The target is tubulin-specific chaperone A from a fungus, possibly a single domain of the protein.

Target sequence: MSTIQRHLEIKTGVVKRIYKEGLYYIKEKDQQQAKIDKMVENGEDEYDIKKQREVLDETLRMIPDGKKRLAAAYQELQTLVLQNAEEPSVNATKEFKNASELLKEIEL

Starting nanobody, numbered sequentially rather than by an antibody convention: QVQLVESGGGLVQVGGSLRLSCVVSGSRFGYHFIGWYRQAPGKRREMVADISSEGSANYAGSVKGRFTISRDNAKKTSYLQMNNVKPEDTGVYYCRLFGFNSYWGQGTQVTVSS

The predicted pose of the binder on its target:
């Protein structure tokens, strides 16, 4: 495995991990909001609802951070792919193909 | 343009089975999580099941053991197998494609009759 193939593999993994973490935060946000809505509807204790809203606020802050980190990691991977797009020893590798496919899938 | 189309809804007897499908177009599908939600008349839309890109599934407590979510990445399709259905399972079932932008289908009606 060449140095470029290793970098493609590592940076592809970084993008995948950040994207997946972002999806879990979005799922967690929805679950927390549904829990709060249920607590309000049931007339639960005001202190408990306040604590749950604080948990939601923490989750909400992680989503923009995740988008920012994704954009940075995406750009790094995209740069490496573009630099090697015309290099047959790289552009035929599975690492290059996997990186290229990931970049097409992810929306910033 | 991403589109999600649910199908397979209809009338089913209590204790019966029904299989819902959600076909996704305009996306590669393989890196996204997908979920099923439902909304009964007069109630909030609630999560039923979701499945990660790697196949890890989660279920609402009310359906655990009775429903199974799956995905076929080659067909860009998610399935919700509904077994031993109950009257409280009646509602409109929606699929959702997770991303930083979420996409929803139009929904398919499931009606459980006694």
């Amino acid at each position: 495995m060449s140095t470029i193939q290793r970098h493609l593999e590592i940076k592809t993994g970084v993008v995948k991990r950040i994207y997946k973490e972002g999806l879990y935060y979005i799922k967690e946000k929805d679950q927390q909001q549904a829990k709060i809505d249920k607590m309000v509807e049931n007339g639960e204790d005001e202190y408990d609802i306040k604590k749950q809203r604080e948990v939601l606020d923490e989750t909400l802050r992680m989503i923009p951070d995740g988008k920012k980190r994704l954009a940075a990691a995406y750009q790094e991977l995209q740069t490496l792919v573009l630099q090697n797009a015309e290099e047959p020893s790289v552009n035929a590798t599975k690492e290059f193909k996997n990186a290229s496919e990931l970049l097409k899938e992810i929306e910033l | 343009q991403v589109q999600l189309v649910e199908s397979g809804g209809g009338l089913v007897q209590v204790g019966g089975s029904l299989r819902l499908s959600c076909v996704v177009s305009g996306s590669r599908f393989g890196y996204h999580f997908i979920g099923w939600y439902r909304q009964a008349p007069g109630k909030r839309r609630e999560m039923v099941a979701d499945i990660s890109s790697e196949g890890s599934a989660n279920y609402a407590g009310s359906v655990k053991g009775r429903f199974t979510i799956s995905r076929d990445n080659a067909k860009k399709t998610s399935y919700l197998q509904m077994n031993n259905v109950k009257p409280e399972d009646t509602g409109v079932y929606y699929c959702r494609l997770f991303g930083f932008n979420s996409y929803w289908g139009q929904g398919t009606q499931v009606t459980v009759s006694s």

All structures and binding effects described here are predicted by computation, and none has been measured.

## Candidate 1: H32N

H32N, in CDR1, is predicted to boost binding greatly and gives the current lead. Both histidine and asparagine hydrogen-bond to target Tyr19, so the differences lie nearby. Binder Tyr31 gains target Ile106, binder Phe100 gains Leu23, and binder Arg28 shifts its packing from Glu105 to Glu107. The smaller amide may let the loops settle while preserving the hydrogen bond.

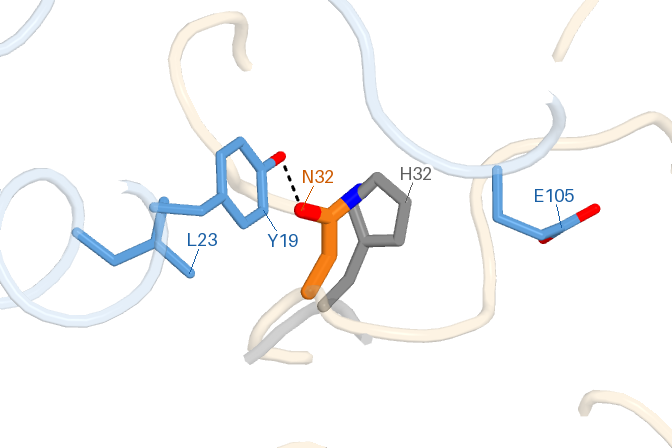
H32N is shown near target Tyr19, Leu23 and Glu105, with the old side chain gray, the new one orange and target residues blue. Dashes in these pictures mark polar contacts in a single prediction; the description keeps to bonds found in a majority of the models.

## Candidate 2: S27A, F33L, G99R, F100M

With S27A, F33L, G99R and F100M, the design ranks far lower. No reliable binding arrangement emerges. In the current lead, binder Phe33 lies against target Leu23, Tyr24 and Lys27, while binder Phe100 covers a patch including Tyr19, Ile26 and Leu70. Replacing both rings and putting arginine at glycine's position may disrupt this packing, but no single edit can be blamed.

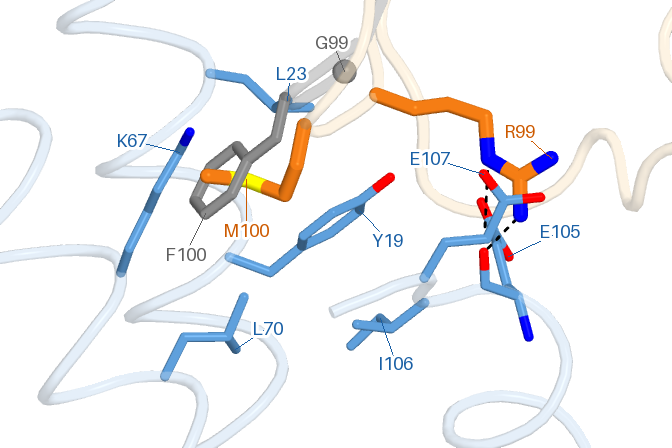
F100M and G99R are shown with target Tyr19, Leu23, Lys67 and Leu70.

## Candidate 3: F100H, Y103R

The CDR3 edits F100H and Y103R are predicted to be severely damaging. The nanobody docks differently, with its His100 among target Glu28, Gln31, Gln32 and Lys35. Binder Arg103 lacks tyrosine's hydrogen bond to target Glu107. Polar histidine plausibly suits the original, largely hydrophobic patch poorly, though either edit could drive the move.

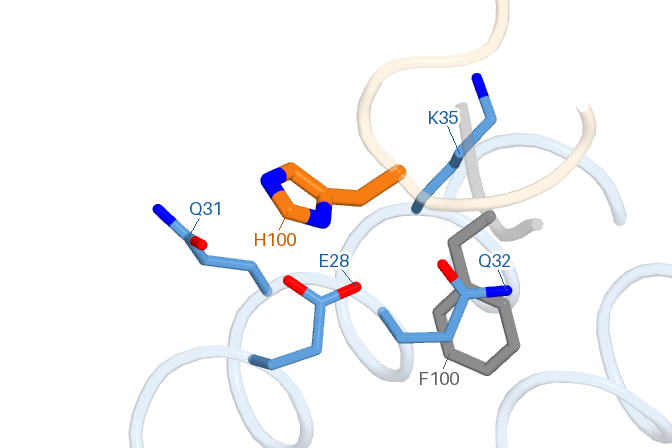
F100H is shown near target Glu28, Gln31, Gln32 and Lys35, with the old binder superimposed on the new pose.

## Candidate 4: F33Y, D50S

Together, F33Y and D50S are predicted to destabilize the complex sharply. The model cannot place the binder with confidence. In CDR2, serine cannot reproduce Asp50's salt bridge to target Lys27, and tyrosine adds a hydroxyl to the ring beside target Leu23 and Tyr24. Either could be responsible.

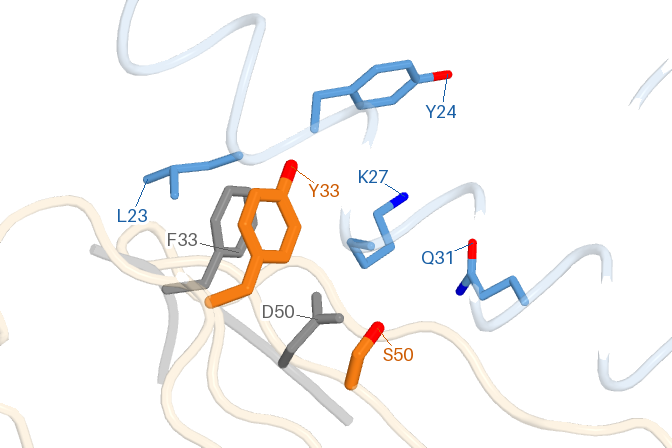
F33Y and D50S are shown with target Leu23, Tyr24, Lys27 and Gln31.

## Candidate 5: F100L

On its own, F100L ranks far below the current lead. Leucine retains target Tyr19 and Lys67 but gives up Gly22, Leu23, Ile26 and Leu70. Binder Tyr31, Phe33 and Arg44 also lose some packing. The smaller side chain appears to cover too little of the helical surface to steady this design.

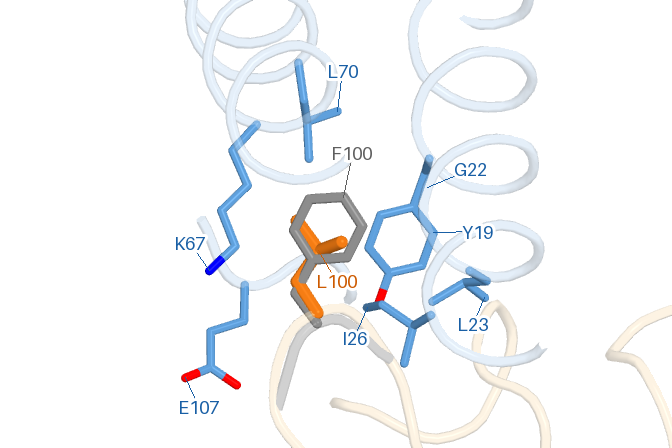
F100L is shown among target Tyr19, Gly22, Leu23, Ile26, Lys67 and Leu70.

## Candidate 6: G30S, Y31L, N32D, S52T

The combination of G30S, Y31L, N32D and S52T is predicted to be tolerated, with no clear gain, so the current lead stays. Binder Leu31 keeps target Tyr19 and Leu102 but loses Lys16, Glu105 and Ile106, and position 30 loses its backbone hydrogen bond to Glu105. Binder Asp32 preserves the bond to Tyr19, while Thr52 gains packing against Tyr24. Gains and losses may cancel.

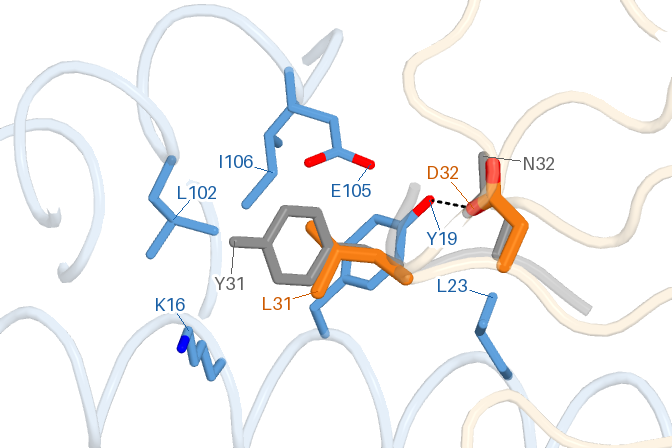
Y31L and N32D are shown near target Lys16, Tyr19, Leu102 and Glu105.

## Candidate 7: N58D, F100L

Pairing N58D with F100L is predicted to stabilize the complex, and both edits enter the current lead. Binder Asn58, in CDR2, only grazes target Lys27, whereas aspartate lies against it, forms a salt bridge and hydrogen-bonds to target Gln31. Binder Leu100 retains only Tyr19. Since F100L alone ranks far lower on the same background, the credit goes to N58D, whose charge pairing apparently outweighs the lost packing.

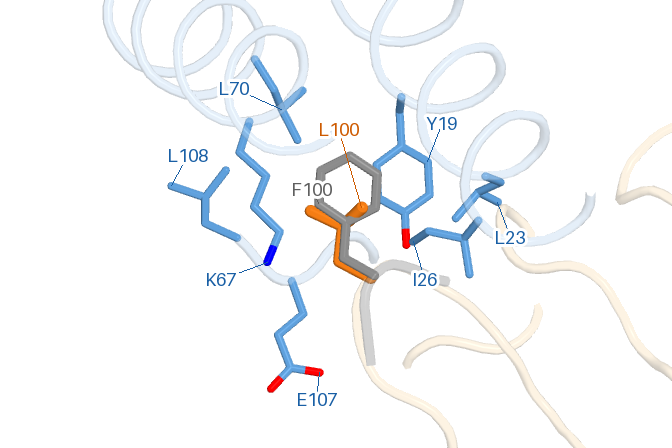
F100L is shown with target Tyr19, Leu23, Ile26, Lys67 and Leu70.

## Candidate 8: G99S

G99S, in CDR3, is expected to hurt binding. Like glycine, serine only brushes target Tyr19, Leu23 and Ile26. CDR1 rearranges, however: binder Ser27 and Asn32 gain hydrogen bonds to target Glu105, but Asn32 loses its packing against Tyr19. Binder Arg28 gives up its salt bridge to Glu107 and approaches the like-charged target Lys104. The cost may therefore be indirect.

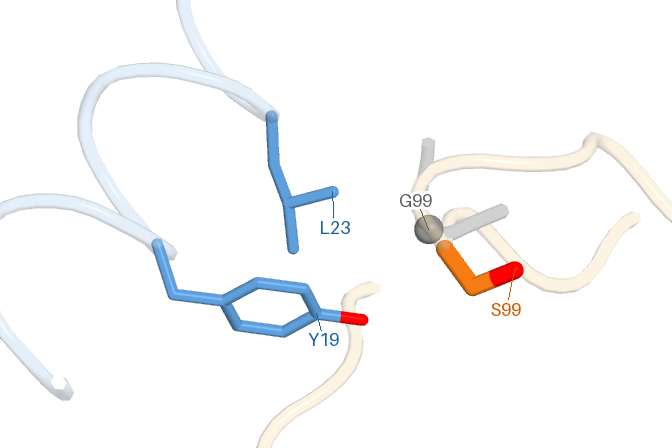
G99S is shown beside target Tyr19 and Leu23.

## Candidate 9: G99W

G99W is predicted to diminish binding greatly. Tryptophan rests against target Tyr19, Gly22, Leu23 and Leu70 and hydrogen-bonds to the Tyr19 backbone. Yet binder Asn32 and Leu100 both lose their packing against Tyr19, and binder Arg28 loses its backbone bond to Glu105. The bulky ring seems to win its contacts by displacing its neighbors.

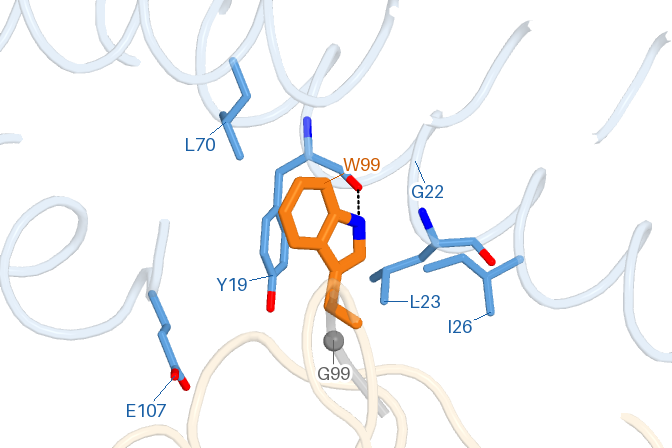
G99W is shown with target Tyr19, Gly22, Leu23, Ile26 and Leu70.

## Candidate 10: Y31H, Y103Q

A design carrying Y31H and Y103Q ranks much lower. Binder Tyr31 spans target Lys16, Tyr19, Leu102, Glu105 and Ile106, whereas histidine meets Tyr25, Glu28 and Thr59 in an altered pose. Binder Gln103 does not replace the hydrogen bond to Glu107. The tyrosines may help fix the binder's orientation, but their roles are not separated here.

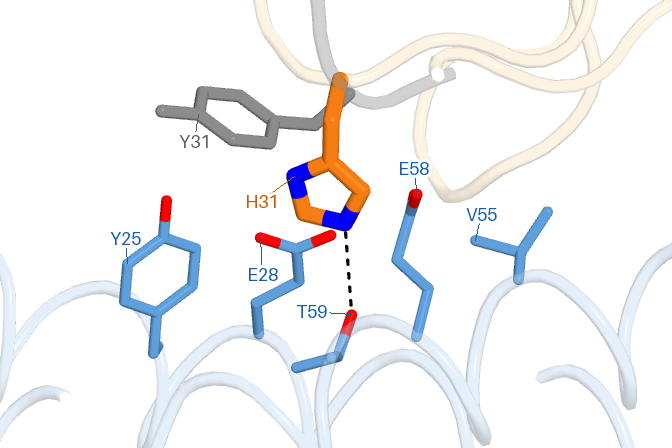
Y31H is shown near target Tyr25, Glu28 and Thr59, with the old binder superimposed on the new pose.

## Candidate 11: R28I, F29L, F33L, Y103K

R28I, F29L, F33L and Y103K are together expected to hurt. The pose changes, and binder Leu33 meets target Lys51 instead of Leu23 and Tyr24. The other edited residues make no lasting contact, so the links from binder positions 28 and 103 to target Glu107 disappear. The penalty cannot be divided among the edits.

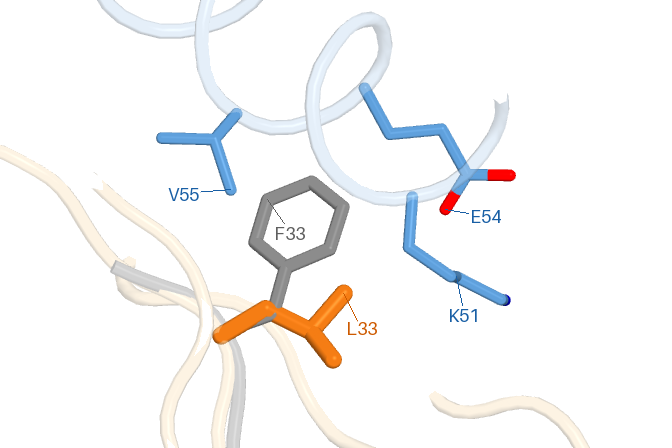
F33L is shown near target Lys51, Glu54 and Val55, with the old binder superimposed on the new pose.

## Candidate 12: F29L

By itself, F29L is predicted to destabilize the complex. Binder Phe29 only skims target Glu105, and leucine makes no persistent contact, which hardly explains the result. However, binder Arg28 loses its backbone bond to Glu105 and Asn32 its packing against Tyr19, suggesting that the ring supports the shape of CDR1.

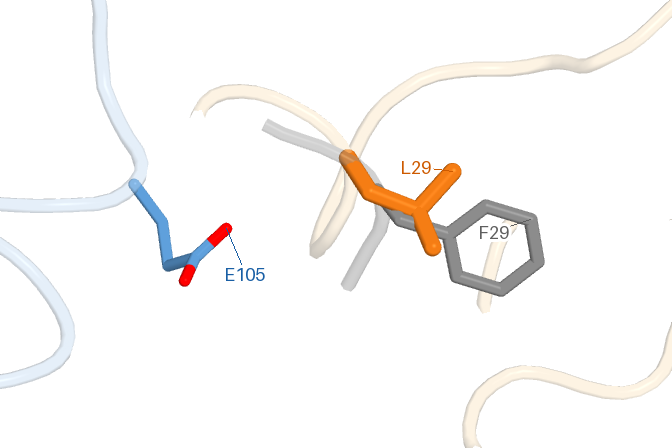
F29L is shown near target Glu105.

## Candidate 13: R28N, S52T, S53D, F98I

The set R28N, S52T, S53D and F98I is predicted to be advantageous and joins the current lead. Binder Asp53 adds a salt bridge to target Lys20, and Thr52 sits against Tyr24, which serine only grazes. Binder Asn28 keeps the backbone bond to Glu105 but loses Glu107, Ile98 remains peripheral, and Tyr31 slips off Tyr19. The closer CDR2 fit is a plausible source of the gain, although no edit is isolated.

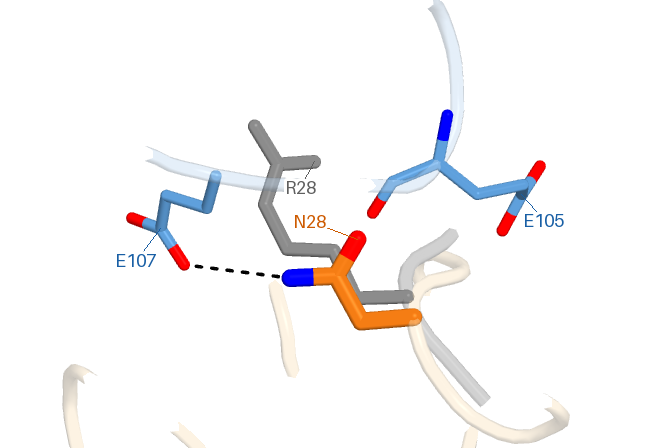
R28N is shown with target Glu105 and Glu107.

## Candidate 14: F33V, R96G

Combining F33V with R96G is expected to hurt substantially. No dependable pose is found. Valine is probably too short to match binder Phe33's reach across target Lys20, Leu23 and Tyr24. In CDR3, glycine removes Arg96's salt bridge to target Asp30 and may loosen the loop.

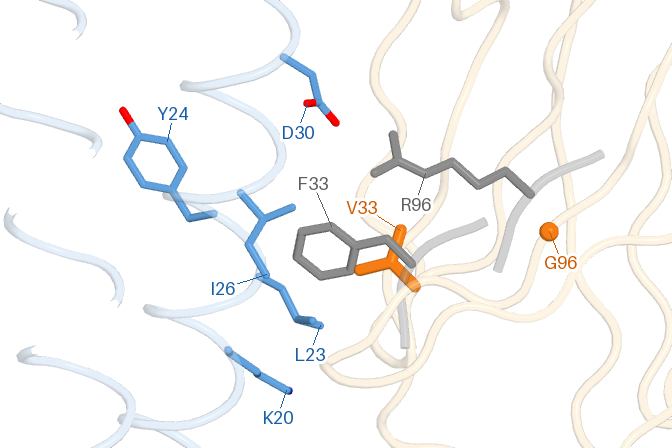
F33V and R96G are shown with target Lys20, Leu23, Tyr24, Ile26 and Asp30.

## Candidate 15: G99S

On this background, G99S is predicted to be tolerated, ranking about level with the current lead, which is kept. Serine again makes only glancing contacts, while binder Asn28 and Asp58 lose hydrogen bonds to target Glu105 and Gln31, respectively. The contrast with candidate 8 may arise because the binder no longer has an Arg28 to lose its salt bridge and approach target Lys104.

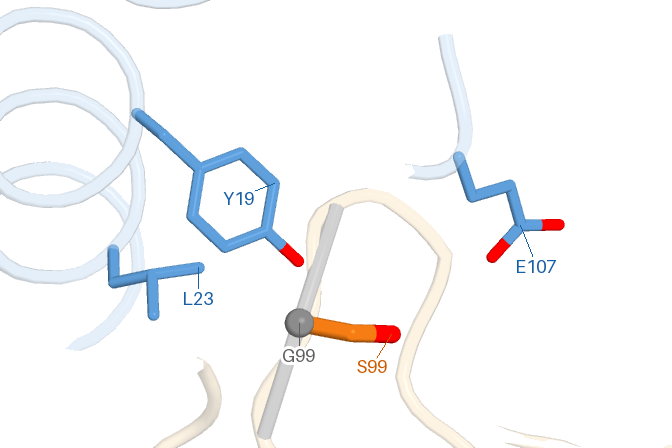
G99S is shown near target Tyr19, Leu23 and Glu107.

## Candidate 16: R96S

R96S ranks lower than the current lead. The salt bridge to target Asp30 disappears, and binder Asn28, Asn32 and Arg44 also lose contacts. Framework Tyr37 of the binder now hydrogen-bonds to Asp30, but this neutral partner apparently cannot substitute for arginine's charge.

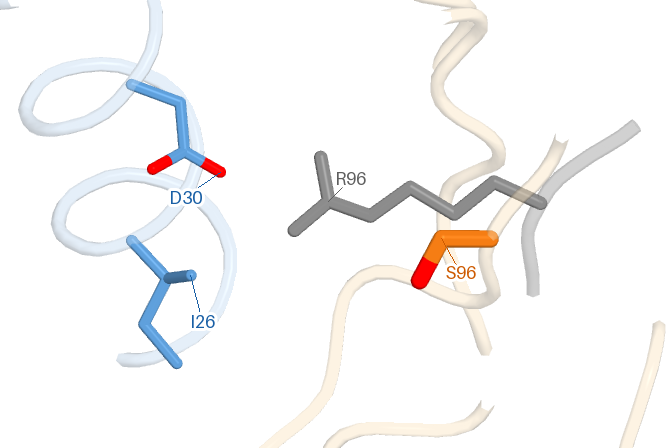
R96S is shown with target Ile26 and Asp30.

## What the predictions favor

The best design is candidate 13, which carries R28N, H32N, S52T, S53D, N58D, F98I and F100L. It ranks far higher than the starting nanobody, and its interface is predicted with confidence.

Final sequence: QVQLVESGGGLVQVGGSLRLSCVVSGSNFGYNFIGWYRQAPGKRREMVADITDEGSADYAGSVKGRFTISRDNAKKTSYLQMNNVKPEDTGVYYCRLIGLNSYWGQGTQVTVSS

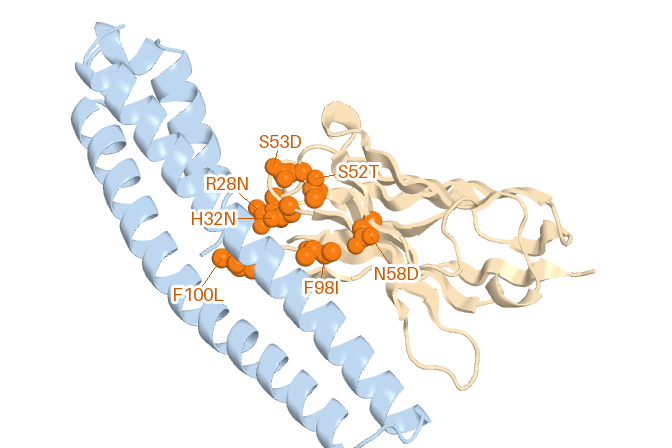
The final complex is shown with the target pale blue, the binder pale orange and side chains that differ from the start as orange spheres.

The predictions favor charge complementarity along the target helix running from Lys20 to Glu41. Binder Asp50 and Asp58 pair with target Lys27, and Asp53 and Glu54 with Lys20. Binder Arg96 pairs with target Asp30, and framework Arg44 with Glu41. Support is clearest for an acid at position 58 and a base at 96.

Around target Tyr19, they favor a small hydrogen-bonding residue at binder position 32 and a hydrophobic one at 100, where leucine succeeds only alongside Asp58. Binder Phe33 and Thr52 cover target Tyr24, with Phe33 also reaching Leu23. Near the target's C terminus, binder Tyr31 lies against Leu102 and Glu105, while Asn101 and Tyr103 hydrogen-bond to Glu107.

The edits to avoid are those that add bulk at binder position 99, shrink Phe29 or remove Arg96's charge. Every candidate replacing Phe33 or Tyr103 also ranks lower, though always with other edits present. New contacts appear most useful when they leave the packing around target Tyr19 intact or bring a well-placed charge to offset its loss.